Side-chain substitutions in a minibinder against a bacterial transcriptional regulator

The site on this bacterial transcriptional regulator posed a mixed chemical problem. Valines and prolines along its strands and their connecting loop offered nonpolar surface, but they lay among charged side chains and backbone groups that are costly to bury without a partner. An 83-residue helical minibinder had to accommodate both.

Target sequence: MARIRKALPHVPAERTLKVISGRWKVFILYYLRREPHRLSALRKIVPAVSTKVLVQQLRELEEHGIVKREVFAEVPPRVEYSLTRLGTTLGPLLDELCSWGKRHADAVAD

Starting binder sequence: PSVEELLRRYSPDEVVEIFIKEGELDLLIEAIIDLSESDNPKAIEVARQLWKRIEEEGFKDRAREIIKAYNERHAARRAAAAQ

Here is the predicted structure of the unmutated complex.
């Protein structure tokens, strides 16, 4: 955060934006709402992202308590990503963000 | 030495024997998990070979316990970070 002479007022939405802001996080969350995914499946959904970047995005969501990473003892071990209980509460927010984007597609984007 | 470094010099079977002898099976399993998420088919096959040898050595139940603890540590870390 850039330092200024006075602290910015607290706006709770800023916390939310720290959680979901990032180039790929909205896409990751959208697909994890439907079902758990392996890293390889998420790669197919967002093929422009490198594995390193995708893993970092998932790690950040994990650190915020939004995504969980689980390892299953198969041969070889299987790693799945899914939404936590807290993560599922973002569903209505994501829905409204999508609805707003659709409603204003002619006004704000391509 | 890392699992990746040892695999340059030793077979997967030998690497498993080394980590079992040193009492560091949990470190080996963490490396296997990382290999299993690789884009590289050769890394995934190495992960399979390492895991199968762990089972052949009679450590299947121990390996499952280590994975359970791994998952629990990650769950606890998530809960703490969300505070």

All structures and binding effects described here came from computational prediction, not from experiment. Each design was made from, and compared with, the incumbent, the best design up to that point.

The first design changed Asn71 to Leu in binder helix 5. The asparagine had packed against target Glu70 and Val71 and hydrogen-bonded to the backbone of that valine. Predicted binding was much weaker, and no reliable binding pose emerged. Leucine is similar in size but its side chain cannot hydrogen-bond, which suggested that the backbone bond mattered.

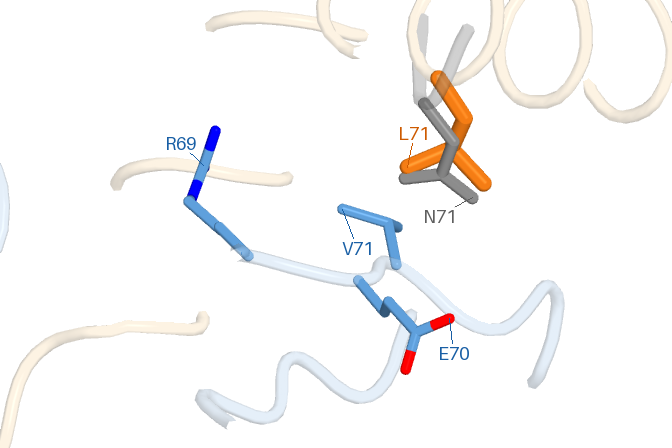
Asn71 to Leu near target Arg69, Glu70 and Val71, with the old side chain in gray, the new one in orange and target residues in blue. Throughout, dashed lines are the polar contacts of just the one model drawn; a bond that most other predictions lack is treated as absent in the text.

Ile67 to Trp, also in helix 5, replaced a residue resting on target Val71 and Ala73. The design was predicted to bind far more weakly and could not be placed with confidence. The indole was probably too bulky for the space.

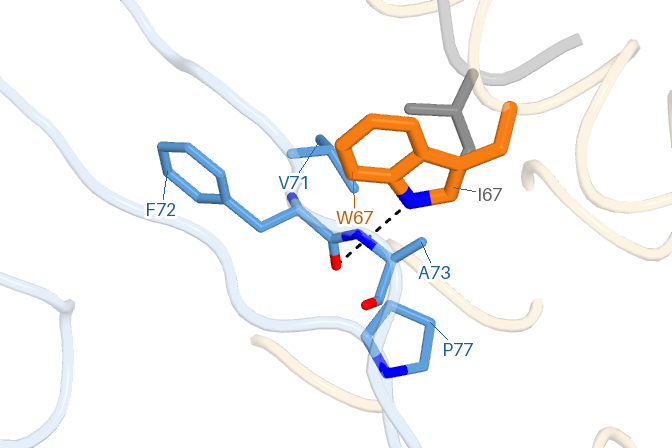
Ile67 to Trp near target Val71, Phe72, Ala73 and Pro77.

In helix 4, Arg48 to His altered a side chain lying against target loop residues Val75 and Pro76. Predicted binding weakened. Histidine touched the same residues, although binder Lys52 lost contact with target Val75. The contacts offered no clear explanation; arginine's longer, flexible chain may have covered the loop better.

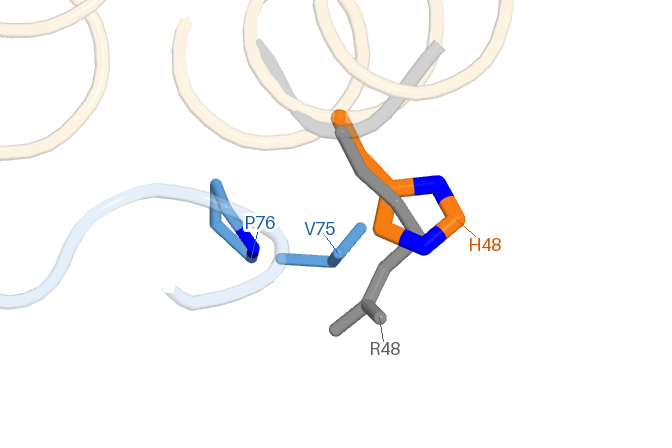
Arg48 to His beside target Val75 and Pro76.

Glu37 to Gln neutralized a binder loop residue that formed a salt bridge with target Arg69, packed against Val79 and hydrogen-bonded to Tyr81. The result was weaker predicted binding. Glutamine kept the latter interactions and reached target Leu39, but the salt bridge was gone. Since the shape barely changed, the missing charge was the likely cause.

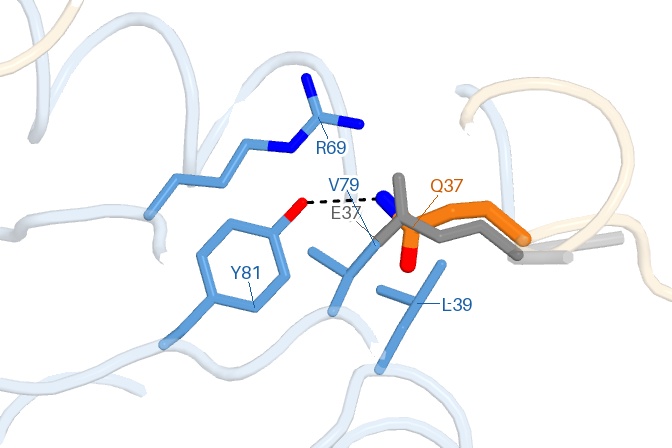
Glu37 to Gln among target Leu39, Arg69, Val79 and Tyr81.

Asn71 to Trp put a large ring system in place of the amide bonded to the target's Val71 backbone. Predicted binding fell sharply, and the pose was uncertain. Although tryptophan can donate a hydrogen bond, it presumably could not match asparagine's geometry.

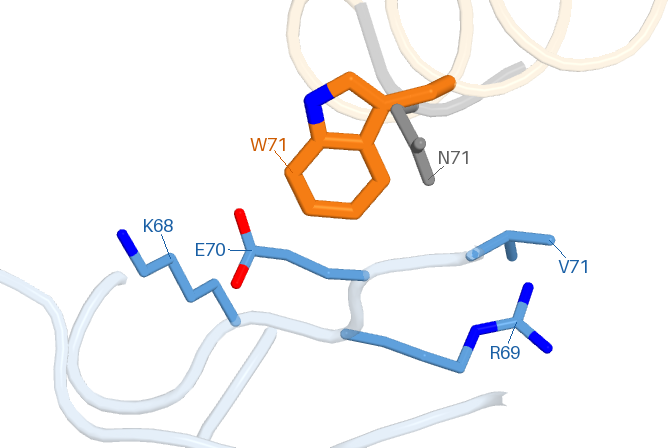
Asn71 to Trp beside target residues Lys68 through Val71.

Glu37 to Met exchanged the carboxylate engaging target Arg69 and Tyr81 for a nonpolar chain. This design had weaker predicted binding. Methionine packed against target Leu39, Val55, Arg69 and Val79 but made neither polar interaction, and binder Arg78 lost its salt bridge to target Glu62. Wider packing apparently did not compensate.

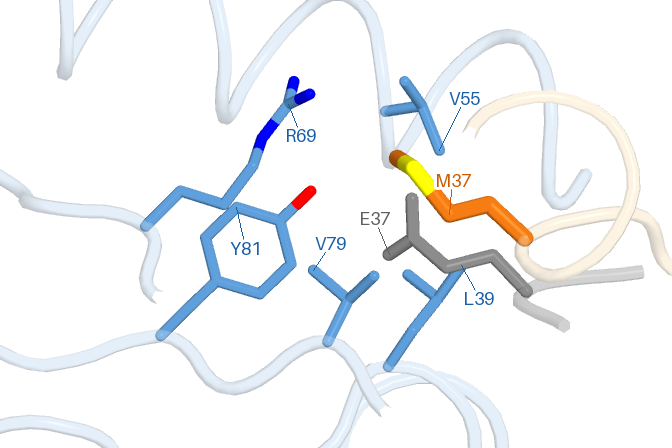
Glu37 to Met among target Leu39, Val55, Arg69, Val79 and Tyr81.

In helix 3, Ile33 to Arg replaced a residue packed against target Val71. Predicted binding was far weaker, with no dependable pose. A long, positive side chain probably suited neither the nonpolar contact nor the neighborhood of target Arg69.

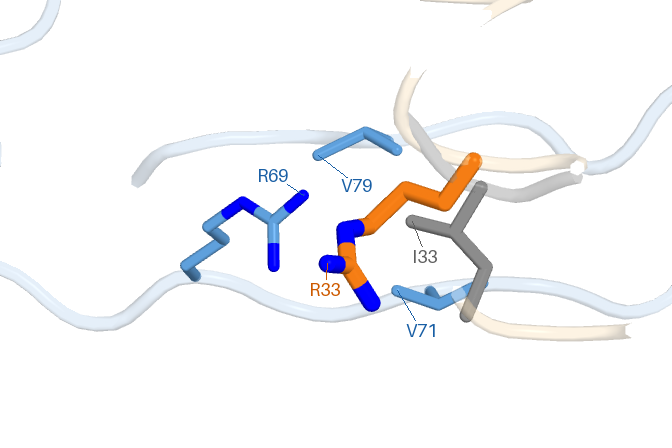
Ile33 to Arg, overlaid on the earlier design's pose, near target Arg69, Val71 and Val79.

Trp51 to Tyr reduced the helix 4 aromatic that lay against target Ala73, Val75 and Pro77. Predicted binding was stronger, and this design became the incumbent. Tyrosine retained Val75 and Pro77 and touched Glu74 instead of Ala73, while binder Lys52 largely withdrew from target Val75. The smaller ring may have fitted the loop more comfortably, although the contacts did not establish this.

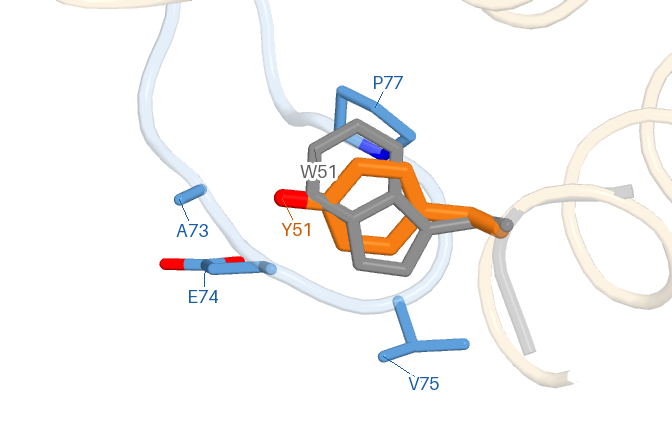
Trp51 to Tyr against target Ala73, Glu74, Val75 and Pro77.

The next design combined Glu55 to Met in helix 4 with Ala81 to Val in helix 5. The glutamate had only grazed target Val75, and the alanine had packed against target Glu63. Together they gave weaker predicted binding. Methionine made no consistent target contact and valine still touched Glu63, so the contacts neither explained the decline nor assigned it to one substitution.

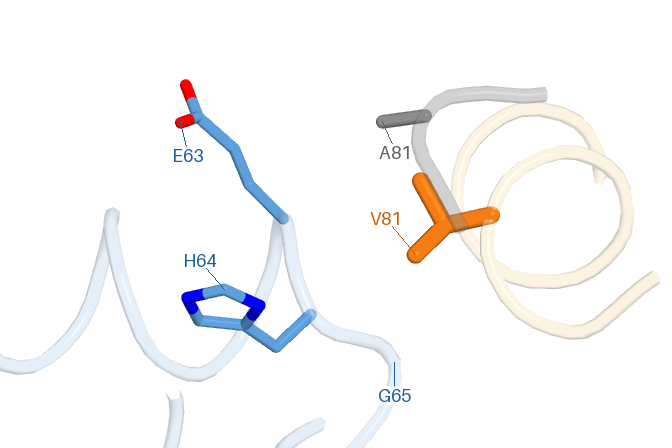
Ala81 to Val near target Glu63, His64 and Gly65.

Lys52 to Asp was paired with Asn71 to Gly. The lysine now only brushed target Val75, whereas the asparagine still bonded to the target's Val71 backbone. Predicted binding dropped steeply, and no credible pose remained. Glycine removes the amide and tends to destabilize helices, but the charge reversal at position 52 could also have contributed.

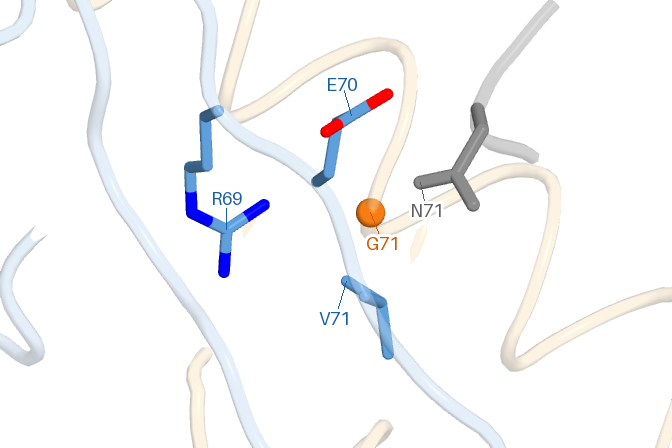
Asn71 to Gly, overlaid on the earlier design's pose, near target Arg69, Glu70 and Val71.

Ala82 to Asp changed a residue near the binder's C-terminus that scarcely met target Glu63 and His64. Predicted binding was essentially unchanged, and the incumbent stayed. Aspartate made only glancing contacts, now including target Gly65, and binder Ala81 lost its packing against Glu63. This edge probably contributed little.

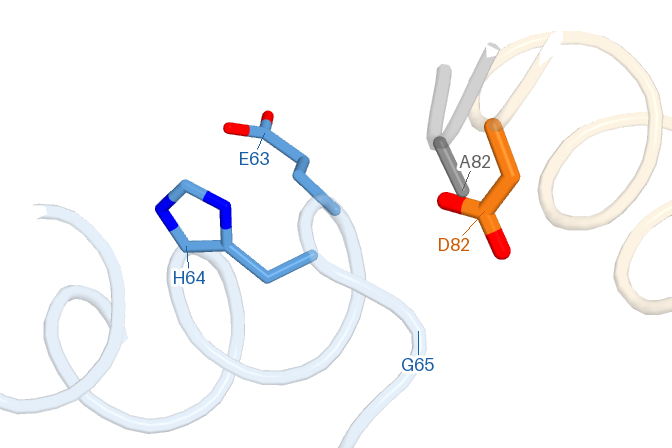
Ala82 to Asp near target Glu63, His64 and Gly65.

His74 to Arg lengthened a helix 5 residue that had barely reached target Glu62 and Arg69. The substitution strengthened predicted binding and joined Tyr51 in the incumbent. Arginine packed against both target residues and formed a salt bridge with Glu62. That pairing apparently outweighed repulsion from the nearby Arg69.

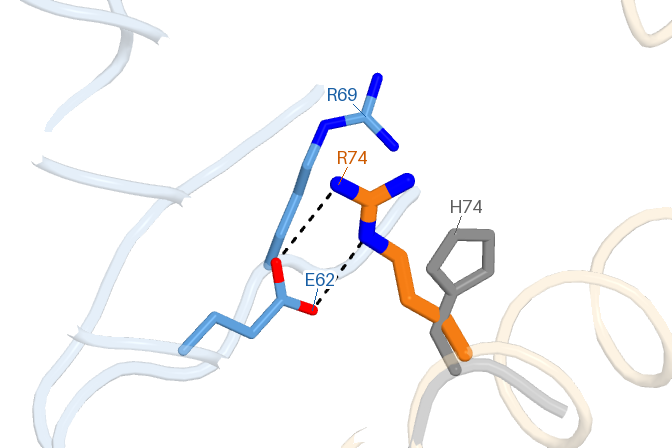
His74 to Arg beside target Glu62 and Arg69.

Ile32 to Asp, in helix 3, was tested together with Asn71 to Trp. The isoleucine had packed against target Pro77, and the asparagine against target Val71, with its backbone bond intact. Predicted binding was much weaker and the pose unresolved. Because Trp71 alone had already had this effect, the role of Asp32 could not be judged.

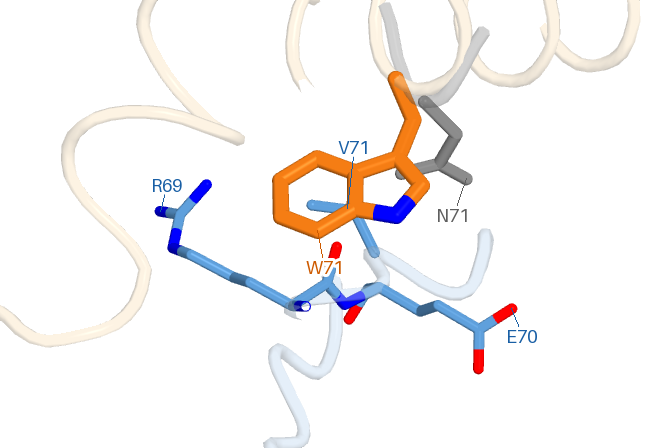
Asn71 to Trp, overlaid on the earlier design's pose, near target Arg69, Glu70 and Val71.

Asn71 to Phe substituted an aromatic ring for the hydrogen-bonding partner of target Val71. A large loss of predicted binding followed, without a trustworthy pose. As with leucine and tryptophan, nonpolar surface seemed unable to replace a well-placed amide.

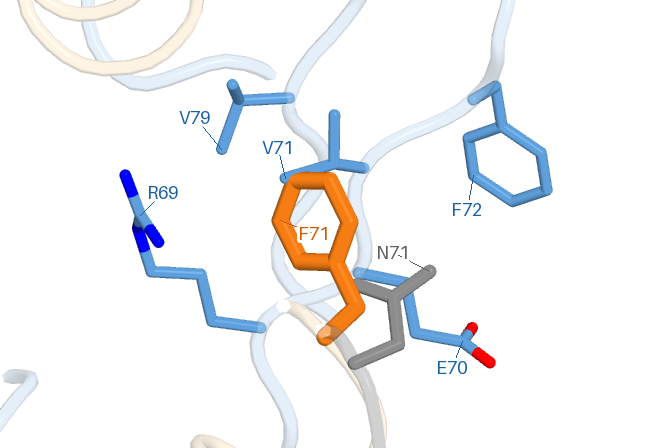
Asn71 to Phe near target Arg69, Glu70, Val71, Phe72 and Val79.

Pro1 to Ser accompanied Glu37 to Asp. The proline had no lasting target contact, while the glutamate engaged target Arg69, Val79 and Tyr81. Predicted binding became stronger, and both substitutions were carried forward. Ser1 stayed clear of the target. Asp37 kept the glutamate's interactions and added packing against Tyr81; binder Asp34 gained a salt bridge to target Arg69, and binder Asp39 now packed against target Ser40 and Arg43. The shorter acid plausibly drew the binder loop closer, though neither substitution was tested alone.

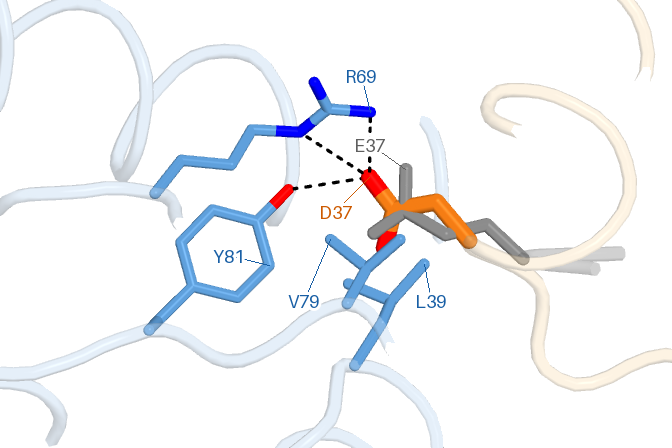
Glu37 to Asp among target Leu39, Arg69, Val79 and Tyr81.

Ala81 to Ile enlarged the residue resting on target Glu63. Predicted binding held about level, and the substitution was not retained. Isoleucine touched the same glutamate, suggesting room for bulk but no benefit from it. This also hinted that Met55, rather than Val81, had hurt the earlier pair.

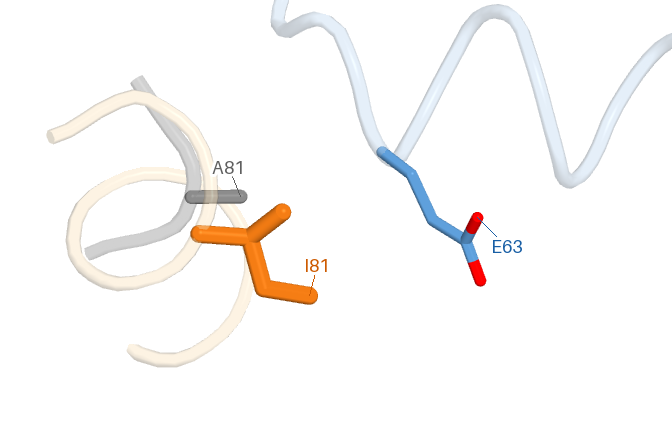
Ala81 to Ile beside target Glu63.

Ser36 to Glu replaced a small helix 3 residue hydrogen-bonded to the backbone of target Pro77. Predicted binding was greatly weakened. Glutamate formed a salt bridge with target Arg38, but the backbone bond disappeared and binder Arg48 lost contact with target Val75. The longer side chain probably disturbed the close fit around the target loop.

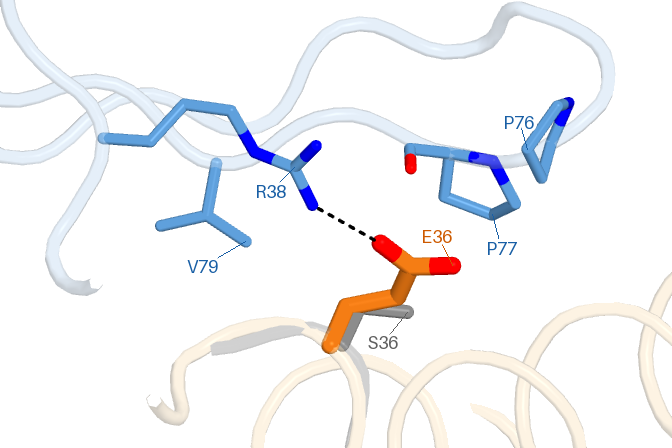
Ser36 to Glu near target Arg38, Pro76, Pro77 and Val79.

Asp37 to Glu was combined with Asn71 to His. The aspartate had engaged target Arg69, Val79 and Tyr81, and the asparagine the backbone of target Val71. The pair gave far weaker predicted binding and no convincing pose. Earlier incumbents had accommodated Glu37, so histidine was the likelier cause, perhaps because its ring could not reproduce the amide's geometry.

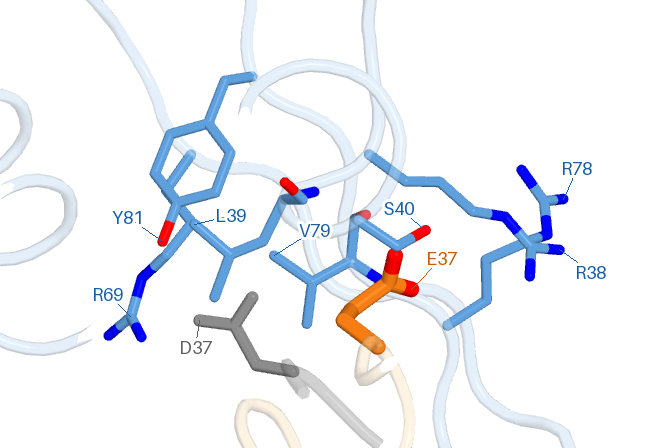
Asp37 to Glu near target Arg38, Leu39, Ser40, Arg69, Arg78, Val79 and Tyr81.

The best design overall carried Pro1 to Ser, Glu37 to Asp, Trp51 to Tyr and His74 to Arg. Its predicted binding was much stronger than that of the starting design, and its interface was modelled with confidence.

Final binder sequence: SSVEELLRRYSPDEVVEIFIKEGELDLLIEAIIDLSDSDNPKAIEVARQLYKRIEEEGFKDRAREIIKAYNERRAARRAAAAQ

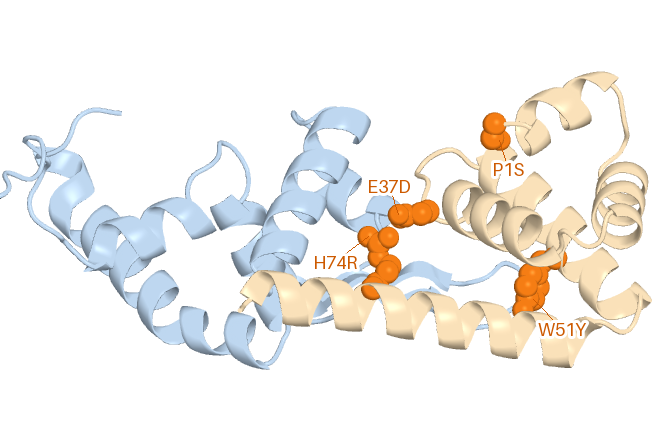
The final complex, with the target in pale blue, the binder in pale orange and side chains that differ from the start as orange spheres.

For this target, the predictions favored small polar side chains facing its backbone: binder Asn71 at target Val71, and binder Ser36 at target Pro77. They also favored moderately sized nonpolar contacts, with binder Ile33 and Ile67 against target Val71, and binder Tyr51 and Arg48 along the loop around target Val75. Charge was best matched locally, by an acid at binder position 37, probably aspartate, facing target Arg69 and Tyr81, and by binder Arg74 facing target Glu62. Binder Ile32, Asp34, Asp39, Arg64, Tyr70 and Arg78 also lay in the modelled interface, but none was varied alone.

The predictions disfavored replacing binder Asn71, lengthening Ser36, neutralizing position 37, shortening Arg48 to histidine, or putting charge at position 33 or bulk at 67. Single substitutions at binder positions 81 and 82 made little difference. Added packing or a new salt bridge did not improve predicted binding when it cost an existing polar interaction.